# Side-chain changes in a nanobody against a DUF192 protein

The target is a DUF192 domain-containing protein from the Terrabacteria group.

Target sequence: MIHESRVTSHVIARFAAILAIAGMLASTPVHAAVTFKRGILTITQGKVRAFLNVEVADTEESRAQGLGNRTSLASNAGMLFIFEITGVWAFWMKDTLIPLTVAFIDEQWGIVDLIDMTVEKDPQHPSIIYKAAKPALYALEVNQGFFRRKNMTVGAKVVYTPR

Starting nanobody, numbered sequentially along its chain: QVQLQESGGGLVQAGGSLRLSCAASGRALSLYITGWFRQAPGKEREFVAAISGSGGYTYDADSVKGRFAISRDNAKNTVYLQMNSLKPEDTAVYYCAAGLGPGAPPSEEQYNYWGQGTQVTVSS

This is the structural model for those sequences.
């Protein structure tokens, strides 16, 4: 175990919030990396079905990291965001280098909104907020175009199977 | 839903200090990003500071950096703005706001719930 001798909680919080650069700290190796739980999503609408291998963002830290600094996302992969309360959630594309779609999902695991999110001209300083049109308890980020390619729209149902 | 009530505003001389409070009811503020905004007469409302639900992250506007500090007390369901080295330019109505992230804390669009505001007046 490596001793953390120079970092305090307020320093970490200030640094992460101001720079919003995940993993860009010069001597980072002494910090625990953000980790994600894993699972499978089965998405259905009528006779159409799709499967995704998901990483799960269910803490403040993991949700803030999201898919930041990823240079690719496999066609059958995504990130499931789990929130503590149902509400009108807002997303941004900070440090996000690939085009995404966010699906907002209600308490009954129904997709209630789909929003395409574009790579910012300057990802470190995003200017666009993507806000759910309806209250959601979950969100799913996937490669942009995923739902169109699967012929799925608002109203699709999601089953989450934790691994 | 959460309801927010600001307090602690008033008249203070330049160089002085004030602490604003944002007390919440209905839901725990630990579920929200909580921010302070201010609006001077004839100006657009501007971001001042914000704190994450856990308190692990804080955000400050450049104009108040080093002078203002945001904090939270979850037992009292309250967020504070400590304002030091106050300047006449800090005169404004200060609003508390709460929103659901992981969005952009400086953006007003992030915040779904707003208090009524408290007046801060800094005399020269």

All structures and binding effects described here are computed predictions, not experimental measurements.

## Round 1: S54I

In the binder's CDR2, S54 hydrogen-bonds to target E60 through its backbone and side chain. What does isoleucine do here?

Result: The predicted effect is negative, so the starting design remains the baseline. I54 keeps only the backbone bond. Losing the hydroxyl probably costs more than the repositioned binder recovers through new hydrogen bonds from G55 and N112.

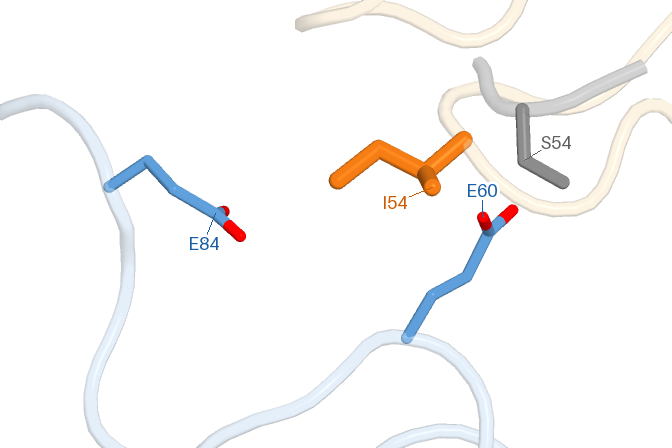
S54I near target E60 and E84, with the old binder laid onto the new pose, the old side chain gray, the new one orange and target residues blue. Here and below, any dashes link polar atoms that lie close in one sampled model; only those that persist from model to model count as bonds in the text.

## Round 2: P105G

P105 in CDR3 rests against target W92. How does the design respond to glycine?

Result: The predicted effect is positive, and P105G enters the baseline. G105 only grazes W92, while binder Q110 settles against target W92 and I129 in place of A104. Binder G103 loses its backbone bond to target A90. Removing the rigid proline may let the loop find a better arrangement.

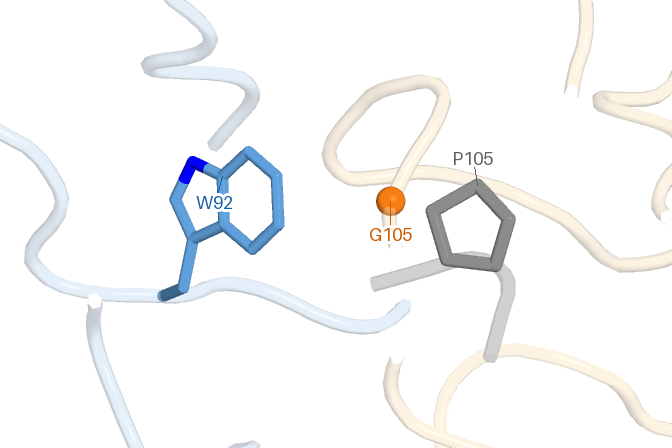
P105G beside target W92.

## Round 3: Y57F

Y57 in CDR2 now lies against target E60 and E61. What follows when phenylalanine removes its hydroxyl?

Result: The change is about neutral in the prediction, and the baseline keeps Y57. The binder moves, leaving F57 in faint contact with E60. The hydroxyl seems to contribute little overall.

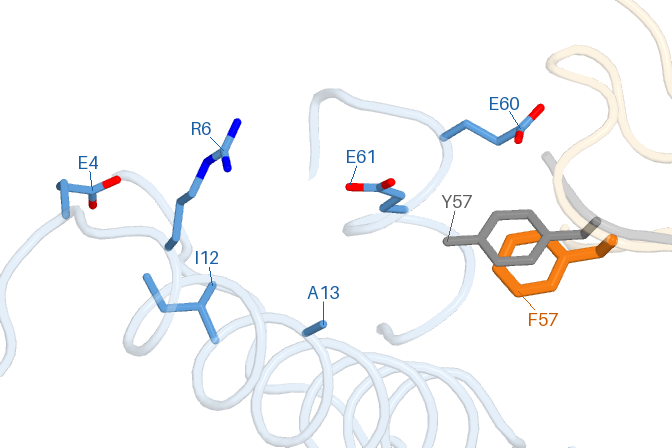
Y57F with target E4, R6, I12, A13, E60 and E61.

## Round 4: L31Y

L31 in CDR1 touches target I85. How does tyrosine compare?

Result: Tyrosine has a positive predicted effect and is carried forward. In an adjusted pose, Y31 retains I85 and also reaches target E84. Its broad ring and polar tip plausibly suit a loop where a hydrophobic residue adjoins an acidic one.

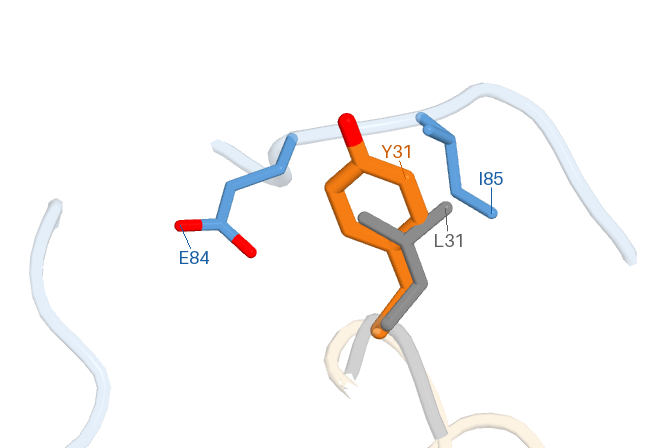
L31Y beside target E84 and I85.

## Round 5: A104V+E109L

In CDR3, A104 brushes target W92, while E109 leans on target I129 and hydrogen-bonds through its backbone to target K131. What happens with valine and leucine in their places?

Result: Together their predicted effect is positive, and both join the baseline. The binder repositions, but these residues keep the same partners, so the contacts do not explain the gain. Leucine may suit nonpolar I129 better than a charged glutamate does, though neither change is tested alone.

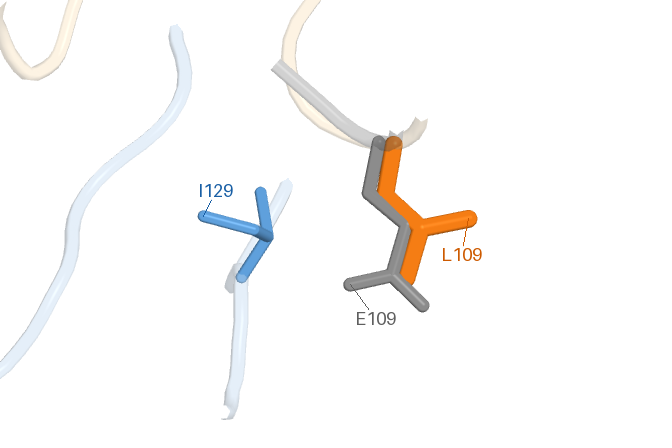
E109L near target I129, with the old binder overlaid on the new pose.

## Round 6: S54N+G101D

Binder S54 hydrogen-bonds to target E60, and G101 in CDR3 lightly touches target W89 and A90. What comes of pairing asparagine at 54 with aspartate at 101?

Result: The predicted effect is roughly neutral, and the baseline stands. N54 preserves the hydrogen bonding and lies against E60, while D101 meets A90. Binder P102 trades target A90 and W92 for R63 and F83, and binder R27 loses its bond to the target's T86 backbone. Gains and losses may cancel.

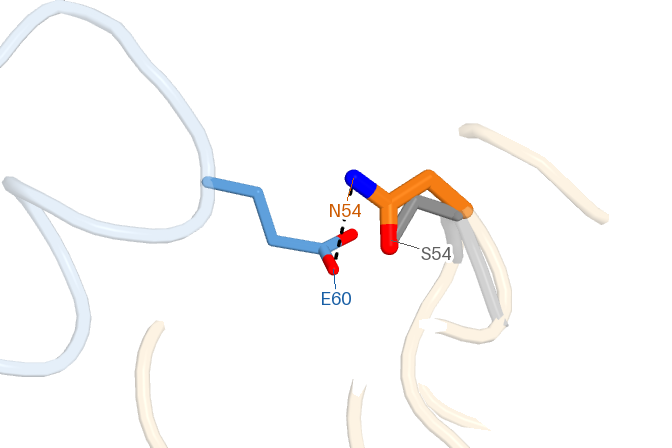
S54N beside target E60, with the old binder superimposed on the new pose.

## Round 7: P106S

P106 in CDR3 has no lasting contact with the target. What does serine do at this position?

Result: Essentially neutral in its predicted effect, the change is not kept. S106 also stays clear of the target, which suggests that this side chain matters little to the interface.

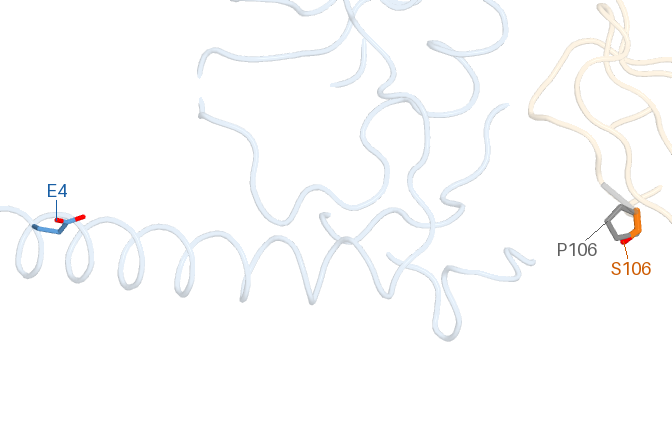
P106S shown with target E4.

## Round 8: V104W

V104 in CDR3 only skims target W92. How does the much larger tryptophan fare?

Result: The predicted effect is negative, and valine stays. W104 reaches target E60 and A64, but in the altered pose binder Y57 leaves E60 and binder P102 leaves target A90 and W92. Accommodating the bulky ring seems to disturb more than its new contacts repay.

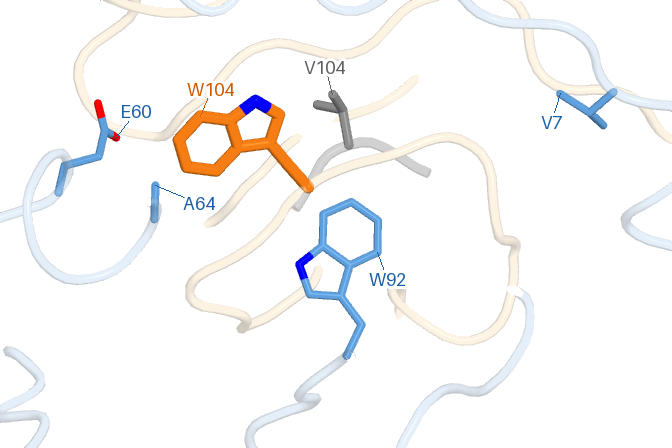
V104W among target V7, E60, A64 and W92.

## Round 9: P102G+Q110F

In CDR3, P102 nestles against target A90, F91, W92 and I129, and Q110 also touches I129. What follows from glycine at 102 and phenylalanine at 110?

Result: This pair has a strongly negative predicted effect and is dropped. F110 covers A90, W92 and I129, but G102 makes only glancing contact with target A64 and A90. The binder moves, and its R27 loses the bond to target T86. Removing the proline ring is a plausible cause, although phenylalanine could share responsibility.

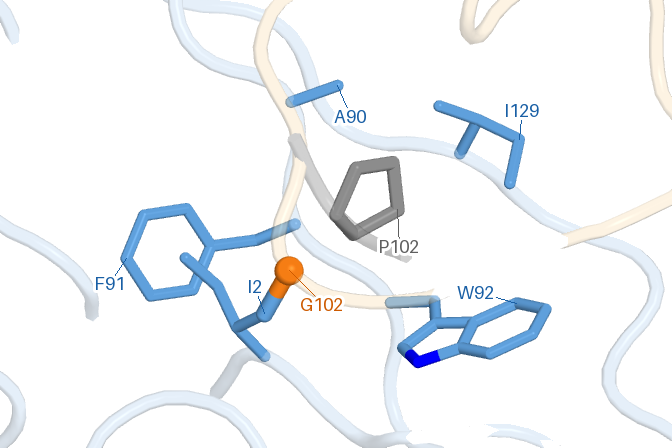
P102G with target I2, A90, F91, W92 and I129.

## Round 10: G53Y

The backbone of G53 in CDR2 hydrogen-bonds to target E60. What happens when this position gains a tyrosine side chain?

Result: A large negative effect is predicted, so the baseline retains glycine. Y53 lies against E60 without the backbone bond, while binder Y57 loses E60 and binder R27 loses target T86. Glycine's small size or backbone freedom probably lets CDR2 fit closely around the glutamate.

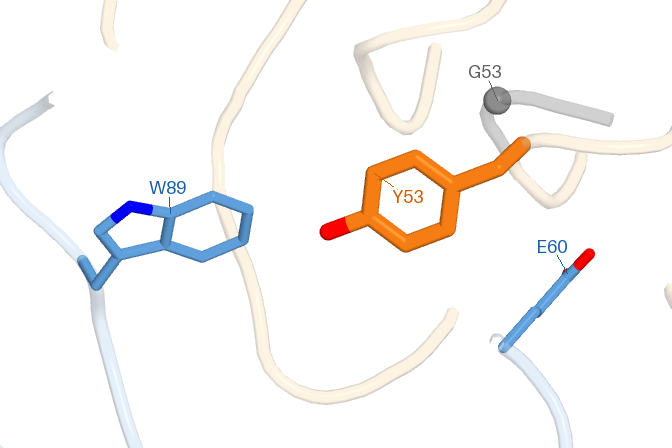
G53Y near target E60 and W89.

## Round 11: Y57L+G103Y

Binder Y57 rests on target E60, and G103 in CDR3 grazes target W92. How do leucine at 57 and tyrosine at 103 perform together?

Result: Their predicted effect is strongly negative, and neither is kept. L57 has no stable partner. Y103 meets target A64, F91 and W92, while binder P102 slides off target A90 and W92 and picks up R63. The new ring may displace the proline, but its effect cannot be separated from that of Y57L.

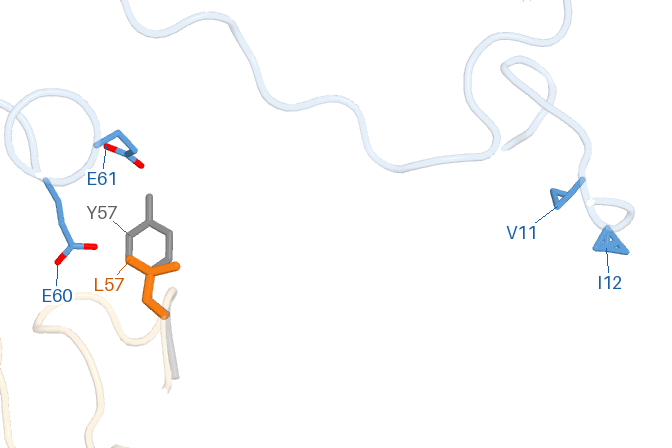
Y57L with target V11, I12, E60 and E61.

## Round 12: V104L

Binder V104 makes marginal contact with target W92. What does leucine, one carbon larger, do here?

Result: Leucine's predicted effect is negative, leaving the baseline unchanged. L104 merely brushes target E4 and W92, and binder Y57 moves from target E60 to H10. As with tryptophan, a side chain larger than valine appears to nudge the binder into a less favorable position.

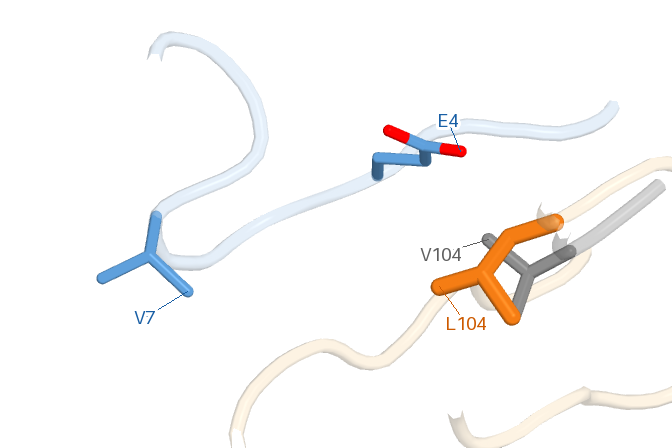
V104L near target E4 and V7.

## Round 13: S54N

Binder S54 still holds target E60 through backbone and side-chain hydrogen bonds. What does asparagine do on its own?

Result: The predicted effect is close to neutral, and serine remains. N54 maintains the bonds to E60, rests against it and also hydrogen-bonds to target E61. Set beside S54I, this suggests that a polar partner for E60 matters, while reaching E61 adds little.

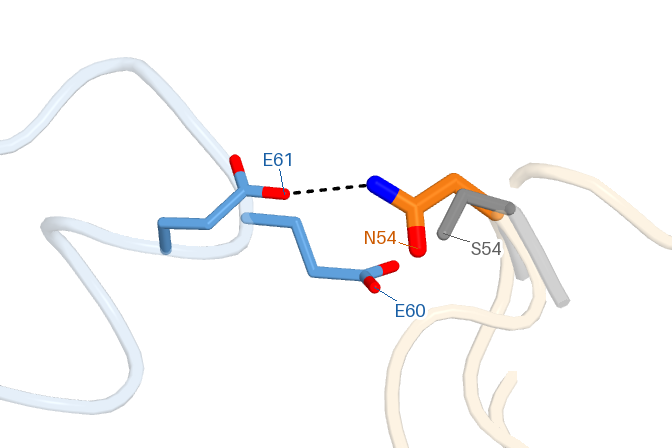
S54N beside target E60 and E61.

## Round 14: P102F+G103F

Binder P102 sits against target A90, F91, W92 and I129, while its neighbor G103 skims W92. What if both become phenylalanine?

Result: The prediction is a large negative effect, and the pair is discarded. F103 takes over the proline's former partners, while F102 contacts target R63, F83, W89 and F91. These extensive contacts do not account for the loss. Adjacent bulky rings may strain the loop, though neither change is isolated.

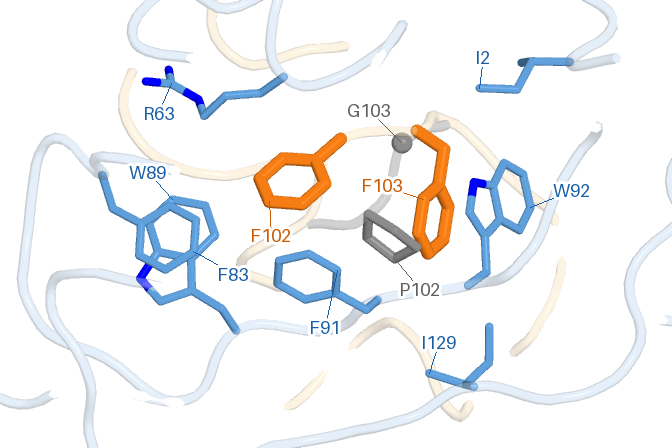
P102F+G103F among target I2, R63, F83, W89, F91, W92 and I129.

## Round 15: P106N

Binder P106 lacks a consistent partner on the target. How does asparagine compare?

Result: With an approximately neutral predicted effect, asparagine is not adopted. N106 finds no regular partner either. Together with the serine result, this implies that the loop does not depend on proline's rigidity here.

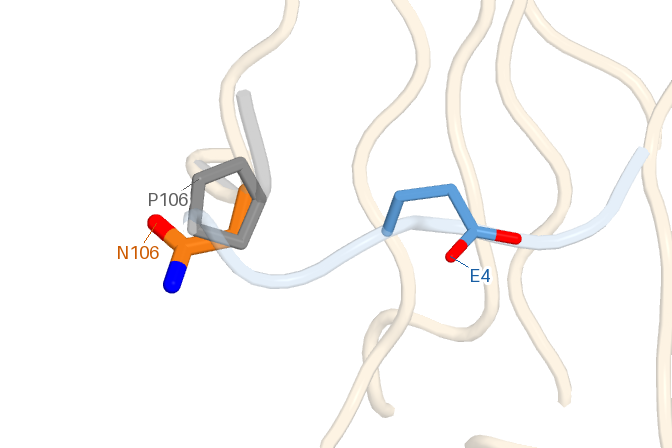
P106N shown with target E4.

## Round 16: P102K

Binder P102 contacts the largely nonpolar target patch of A90, F91, W92 and I129. What happens with a charged lysine?

Result: The predicted effect is about neutral, so proline stays. In a different pose, K102 lies along target F81, F91 and W92, forms a backbone bond with A90 and makes a salt bridge to target E141. Binder R27 and N112 lose their bonds to target T86 and K131, possibly offsetting those gains. Lysine's hydrocarbon stem may stand in for the proline ring.

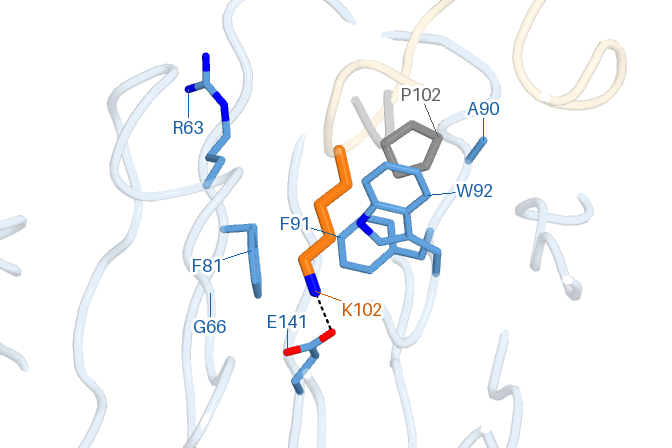
P102K among target R63, G66, F81, A90, F91, W92 and E141.

## The final design

The best design carries L31Y+A104V+P105G+E109L. Relative to the start, the predicted effect is strongly positive, and the interface is modelled with confidence.

Final sequence: QVQLQESGGGLVQAGGSLRLSCAASGRALSYYITGWFRQAPGKEREFVAAISGSGGYTYDADSVKGRFAISRDNAKNTVYLQMNSLKPEDTAVYYCAAGLGPGVGPSELQYNYWGQGTQVTVSS

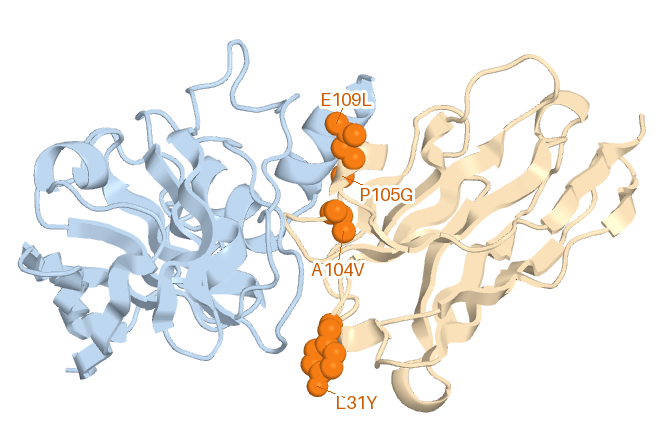
The final complex, with the target pale blue, the binder pale orange and side chains that differ from the start as orange spheres.

## What this target wants from a binder

The predictions favor a binder that covers the target loop from E84 to W92. Binder R27, Y31, Y32 and L100 gather around target I85, with tyrosine preferred to leucine at 31. R27 bonds to the target's T86 backbone, and hydrophobic L100 extends along target G87 to W89 while pairing backbones with A90.

At the target's helical E60, the models favor glycine at binder position 53 and a small hydrogen-bonding side chain, serine or asparagine, at 54. Tyrosine or phenylalanine serves at 57.

Near target W92 and I129, they favor proline or lysine at binder position 102, glycine at 105, and valine at 104 together with leucine at 109. Binder Q110 adds contact with I129, while N112 and the L109 backbone bond to target K131. Binder position 106 tolerates small polar replacements.

The predictions argue against tyrosine at 53, isoleucine at 54 and side chains larger than valine at 104. Aromatic residues at 102, 103 or 110, glycine at 102 and leucine at 57 also warrant caution, although that evidence comes only from paired changes.